# Side-chain replacements in a minibinder against ribosomal protein bS6

A tryptophan, the only one in the target, lies on a β-sheet among methionine, leucine and tyrosine side chains, with charged residues nearby. This is the site addressed by a 93-residue minibinder against small ribosomal subunit protein bS6 from Phycisphaerae. All structures and binding changes here are computed, with none measured at the bench.

Target sequence: MATPKRVYQYEAMFLLSQAVAADLGSAVEHIKEIIARGHGEIVALRKWDERRLAYEIAGQKRGIYILVYFKAPNTDLAHIERDCNLSEKIMRTLIVRADQYTPEEIASFDGRKELEVEIKLRGERAAQPATEGAAPAAAAAAPASEPAPQ

Starting binder: QGFNGNEVRAAKKGGVSVDLLIFLVERRYGNGISDEDVEEIIDLAEHLPDKKAYEVFIKDMEDKIKKNKDNPEVVKKLKKILKKAKELYKKAQ

Here is the predicted structure of the unmutated complex.
Amino acid sequence: MATPKRVYQYEAMFLLSQAVAADLGSAVEHIKEIIARGHGEIVALRKWDERRLAYEIAGQKRGIYILVYFKAPNTDLAHIERDCNLSEKIMRTLIVRADQYTPEEIASFDGRKELEVEIKLRGERAAQPATEGAAPAAAAAAPASEPAPQ
Amino acid sequence: QGFNGNEVRAAKKGGVSVDLLIFLVERRYGNGISDEDVEEIIDLAEHLPDKKAYEVFIKDMEDKIKKNKDNPEVVKKLKKILKKAKELYKKAQ
């Protein structure tokens, strides 16, 4: 009973703990690696939100939401799902088909450049403990401060 | 198995995460929620792990309906989801 191989578009929602997201770059690369092992082609990726969890997961009270859109053969999705389930970095995953979106809409969801900037800034702040405690204005806000939705 | 053509398996042990289901609803209604979205959300809600997850989801759906009162089409679809979630909650004993 071989399942016919087809490439579909998927929307994958990843929930990370605050502790894991402290090294956001490593967490994002881990997610990319899982998708790549399932022969997924990432079309869009972004950090979507951070909010309190409905109830604690493994002692964590807050979660960071990473949203990934990717194309992959349907026959490889079980590998991606299994790797997500085995991951100690990912608290929860939900992967659904993204058939309702056009390629243009999916591309508009991409935030990889903004996320790379955020990861770099987090690394620089972690490396600079106290010399600039009073200079938040110079970090002039990347408007990543929340175009978010409703 | 619970699999259908539009969904891939809910991730971690213990069924669908209520936090991610809440998030998915938000992803769907930002552009107007379709009948297909309603069916997808209901199918996933059947796999919420316990009564507490349903209580959380129902409360969130009620809050979303209040927040979206100015958009009747969204409210109509959210009410369909809420009605089904309450039915599933009763069966989850």

Each round makes one or two replacements in the incumbent, the best design so far, and is judged against it.

## Round 1: glutamate 7 to aspartate, aspartate 37 to glutamate

Predicted binding is essentially unchanged, so the incumbent stays. The binder's loop residue Glu7 only grazes the target, whereas the shorter Asp7 rests against target Tyr10 and forms a salt bridge with Arg97. Position 37, in helix 2, remains peripheral. Binder Arg28 loses its hydrogen bond to target Tyr101, so gains and losses may cancel.

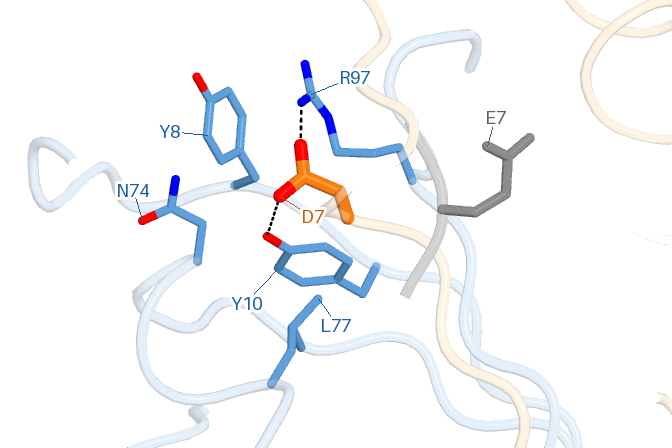
Glutamate 7 to aspartate near target Tyr10 and Arg97, with the old binder overlaid on the new pose, the old side chain gray, the new one orange and target residues blue. Each close-up shows one of several predicted models, with close polar atoms joined by dashes; a bond that most other predictions lack is treated as absent in the text.

## Round 2: asparagine 6 to lysine, valine 56 to alanine

This pair is predicted to bind more tightly, and both replacements are carried forward. Loop position 6 skims target Arg97 before and after, while the smaller Ala56 in helix 3 gives up most of valine's contact with target Ala54. Binder Asn31 takes over from Arg28 in hydrogen bonding to target Tyr101. These contacts do not explain the gain, and neither replacement can be credited alone.

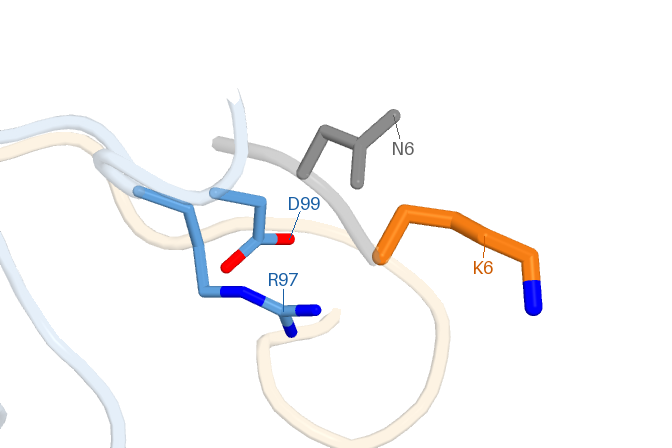
Asparagine 6 to lysine, with target Arg97 and Asp99.

## Round 3: lysine 12 to glutamate, phenylalanine 23 to tyrosine

The modelled interaction gets weaker, and the pair is dropped. Loop position 12 trades contact with target Asn85 for a salt bridge to Arg92. In helix 1, Tyr23 keeps phenylalanine's contacts with target Met13, Trp48 and Tyr65 but loses Leu67. A hydroxyl may suit this hydrophobic patch poorly, though the charge reversal could equally be responsible.

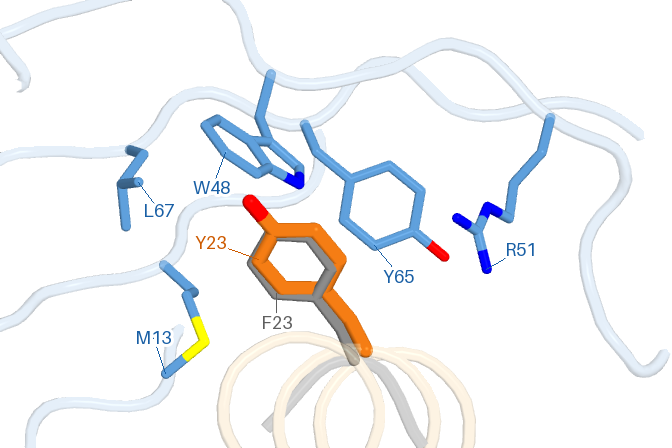
Phenylalanine 23 to tyrosine among target Met13, Trp48, Tyr65 and Leu67.

## Round 4: valine 8 to isoleucine, glutamate 40 to glutamine

The calculation has no real preference, and neither replacement is kept. On the binder's strand, Ile8 reaches target Glu81 and Ile95 as well as the Leu77 that valine touches. In helix 2, Gln40 largely lets go of target Val96. Extra packing in one place may offset a loss in the other.

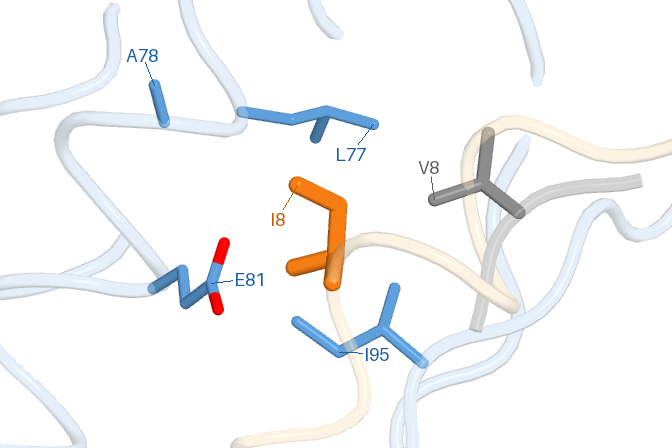
Valine 8 to isoleucine near target Leu77, Glu81 and Ile95, with the old binder overlaid on the new pose.

## Round 5: arginine 28 to methionine

This replacement is expected to hurt badly and is discarded. Arg28, in binder helix 1, forms a salt bridge with target Glu11, while methionine finds no lasting partner. The size of the penalty suggests that pairing this carboxylate matters, which an uncharged side chain cannot do. A new salt bridge from binder Glu7 to target Arg97 does not compensate.

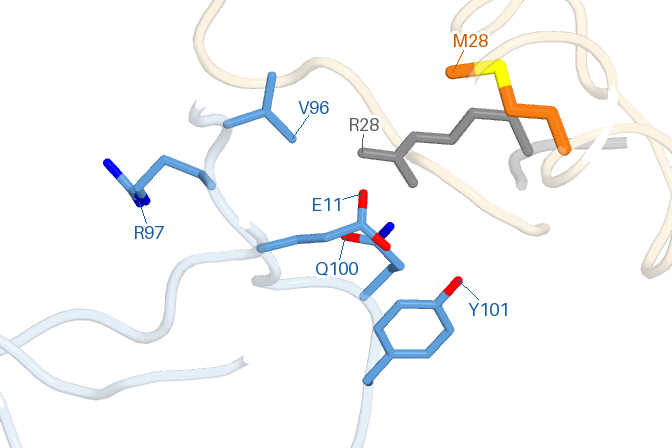
Arginine 28 to methionine, with target Glu11, Val96 and Tyr101.

## Round 6: lysine 12 to glutamate, leucine 44 to phenylalanine

The combination is strongly disfavored by the calculation, so the incumbent stands. Beforehand, binder Lys12 lies against target Asn85, and Leu44 in helix 2 against target Leu94. The variant cannot be placed reliably, leaving its contacts unknown. Charge reversal and crowding by the larger ring are both plausible causes.

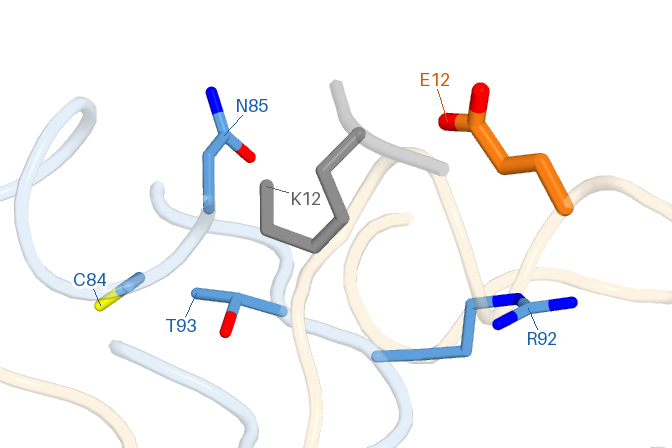
Lysine 12 to glutamate near target Asn85 and Arg92, with the variant overlaid on the earlier design's pose.

## Round 7: valine 8 to glycine

The change is computed to be roughly neutral, and valine stays. Glycine gives up the packing against target Leu77 and only brushes Leu94. Since glycine usually suits strands poorly, this tolerance is notable. Together with round 4, it suggests that the side chain here contributes little.

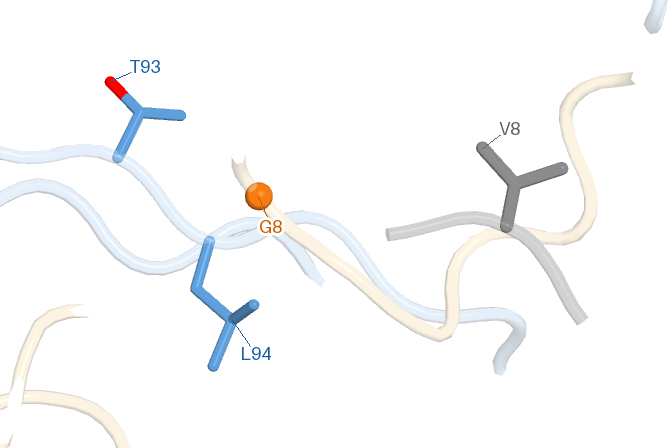
Valine 8 to glycine near target Thr93 and Leu94, with the old binder overlaid on the new pose.

## Round 8: leucine 20 to aspartate

The variant is predicted to bind more weakly and is set aside. Leu20, in binder helix 1, nestles among target Met13, Leu15, Tyr65, Arg92, Thr93 and Leu94. Aspartate hydrogen bonds to Tyr65 and still touches Leu94, but loses the rest. Those polar bonds probably cannot repay the lost packing and the cost of stripping water from a charge.

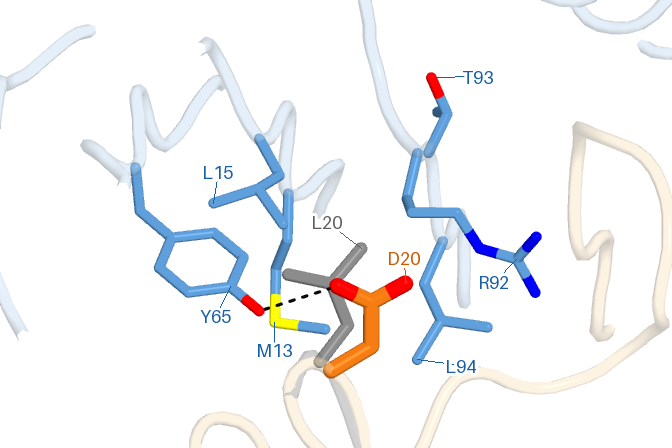
Leucine 20 to aspartate among target Met13, Leu15, Tyr65 and Leu94.

## Round 9: lysine 6 to tyrosine

The modelled interaction holds about level, so lysine remains. Lys6 is at the fringe of target Arg97, and tyrosine makes no persistent contact with the target. An aromatic ring apparently offers little without a surface to lie on.

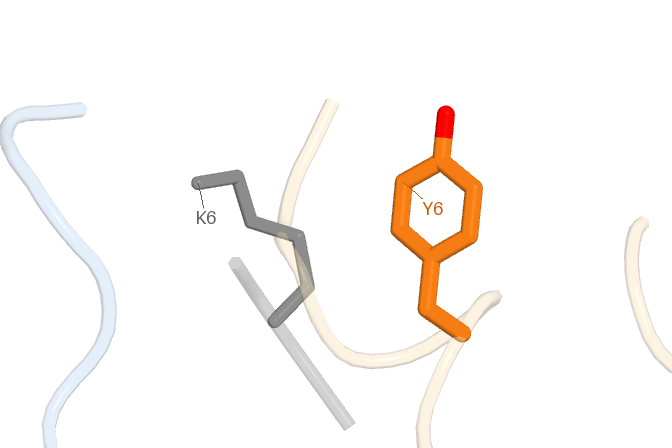
Lysine 6 to tyrosine, with the old binder overlaid on the new pose and no target residue near enough to draw.

## Round 10: lysine 13 to glycine

This replacement is expected to help, and it joins the incumbent. The loop residue itself hardly meets the target, grazing Asn85 as lysine and Arg92 as glycine. Nearby, however, binder Arg9 gains a backbone hydrogen bond with target Ile95 and contact with Ala78, and binder Glu7 hydrogen bonds to target Tyr10. Glycine's flexibility may let the binder's strand settle against the target's, despite some lost packing on target Leu94 and Val96.

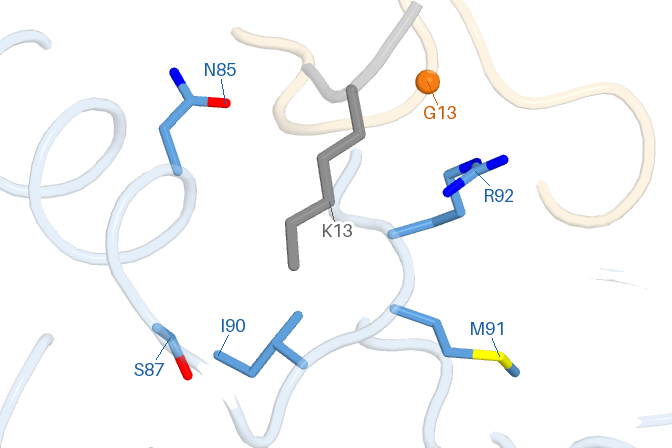
Lysine 13 to glycine, with target Asn85, Ser87 and Arg92.

## Round 11: lysine 12 to leucine

The swap is computed to be unfavorable and is not kept. In the incumbent, Lys12 lies along target Asn85, Met91 and Arg92 and hydrogen bonds to the backbone of Ser87. Leucine holds none of these contacts. The position seems to need lysine's reach and polar tip, which may also explain part of the losses with glutamate.

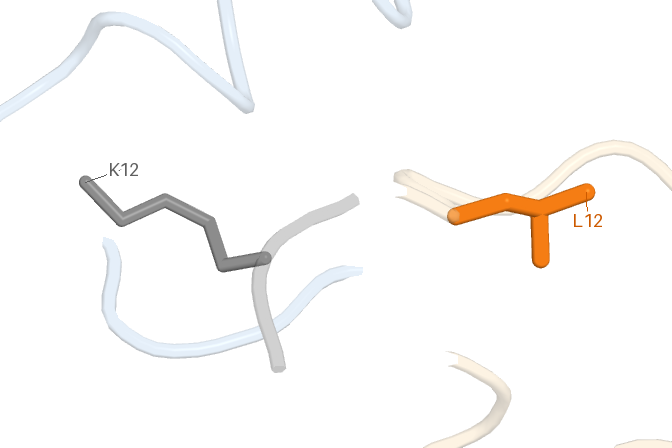
Lysine 12 to leucine, with the old binder overlaid on the new pose and no target residue within drawing range.

## Round 12: leucine 44 to phenylalanine, alanine 56 to serine

The modelled interaction gets much weaker, and the incumbent is unchanged. Binder Leu44 and Ala56 sit against target Leu94 and Tyr55 respectively, but the variant has no trustworthy placement to compare. Both variants containing Phe44 behave this way, which casts suspicion on the bulky ring, although neither tests it alone.

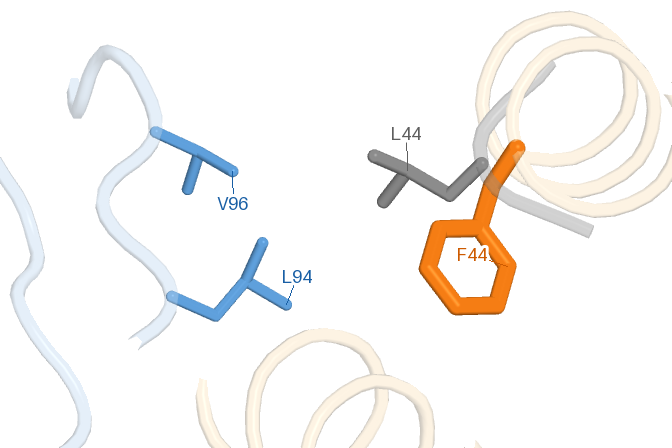
Leucine 44 to phenylalanine near target Leu94 and Val96, with the variant overlaid on the earlier design's pose.

## Round 13: alanine 53 to tyrosine

Predicted binding hardly moves, so alanine stays. From helix 3, Tyr53 packs against target Tyr55, which alanine scarcely reaches. Binder Val18 loses its own contact with that ring, so the replacement may simply exchange one partner for another.

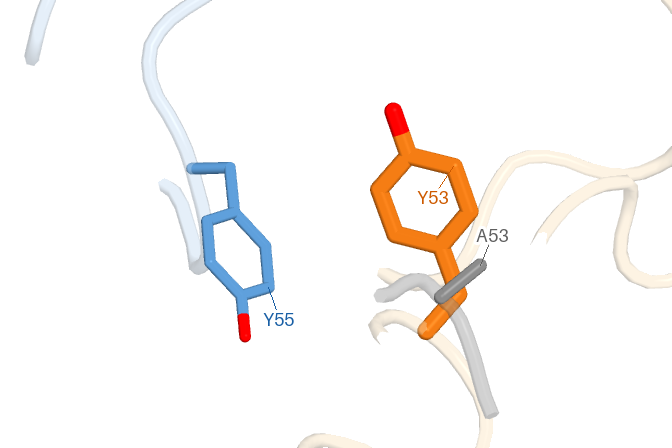
Alanine 53 to tyrosine beside target Tyr55.

## Round 14: arginine 9 to tyrosine

The calculation rates this about even with the incumbent, which is retained. On the binder's strand, Tyr9 loses the salt bridge to target Glu81 and the contact with Ala78. It still packs against Leu77, Glu81 and Ile95 and keeps the backbone hydrogen bond to Ile95. Strand pairing and packing may count for more here than charge.

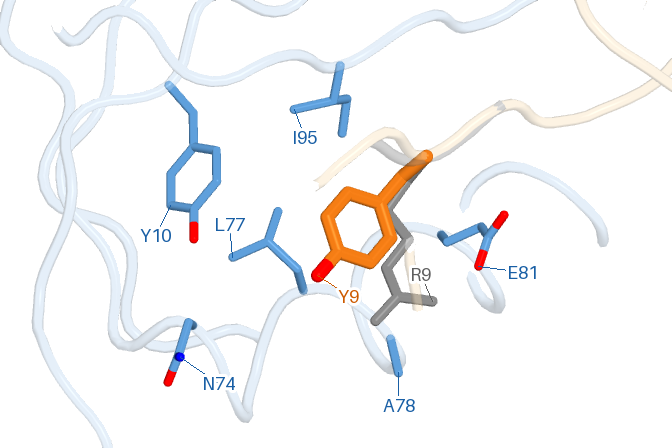
Arginine 9 to tyrosine, with target Leu77, Glu81 and Ile95.

## Round 15: lysine 52 to valine, alanine 53 to tyrosine

The pair is disfavored by the calculation and is dropped. Both new helix 3 residues touch target Tyr55, as Lys52 does in the incumbent. Because Tyr53 alone is about neutral, the loss points to Val52, at least in this combination. Valine is short, uncharged and poorly suited to helices, but the contacts do not establish a cause.

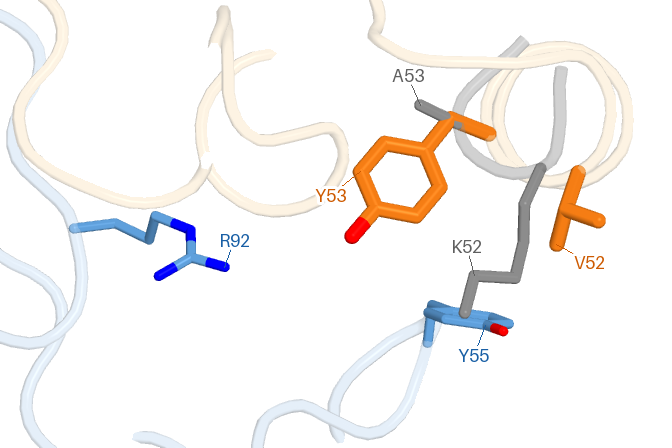
Lysine 52 to valine and alanine 53 to tyrosine, with target Tyr55 and Arg92.

## The resulting design

The best design is the incumbent from round 10, which is predicted to bind much more tightly than the start. It carries asparagine 6 to lysine, lysine 13 to glycine and valine 56 to alanine, and its interface is modelled with confidence.

Final binder: QGFNGKEVRAAKGGGVSVDLLIFLVERRYGNGISDEDVEEIIDLAEHLPDKKAYEAFIKDMEDKIKKNKDNPEVVKKLKKILKKAKELYKKAQ

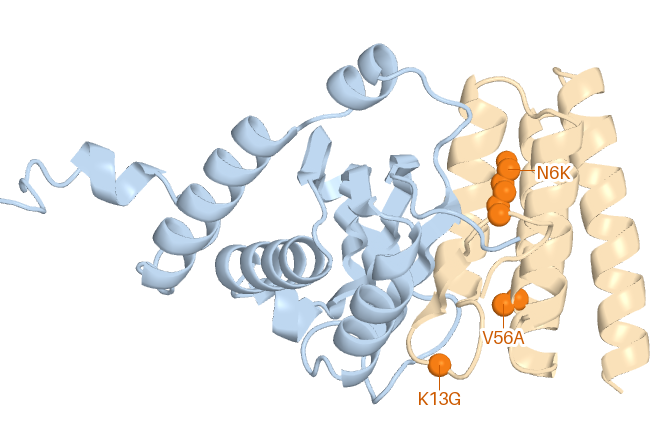
The final complex, with the target pale blue, the binder pale orange and side chains that differ from the start as orange spheres.

## What this target wants from a binder

The predictions favor a helix that lays hydrophobic side chains on the target's sheet, with binder Leu20 near target Met13 and Leu94 and binder Phe23 against target Trp48. Complementary charges border that patch. Binder Arg27 and Arg28 pair with target Glu11, and binder Glu26 with target Arg51, though of these charged positions only Arg28 is tested.

Alongside the helix, the favored arrangement pairs the backbones of binder Arg9 and Ala11 with target Ile95 and Thr93, followed by a long, polar lysine at binder position 12 and a flexible glycine at 13. The calculations also support keeping a medium-sized leucine at 44 and a lysine at 52.

In the binder, the predictions argue against an acid at 20, loss of the charge at 28 and leucine at 12. On evidence from paired replacements only, they also discourage Glu12, Tyr23, Phe44 and Val52. Adding contacts at binder positions 7, 8 and 53 brings no predicted gain in these variants.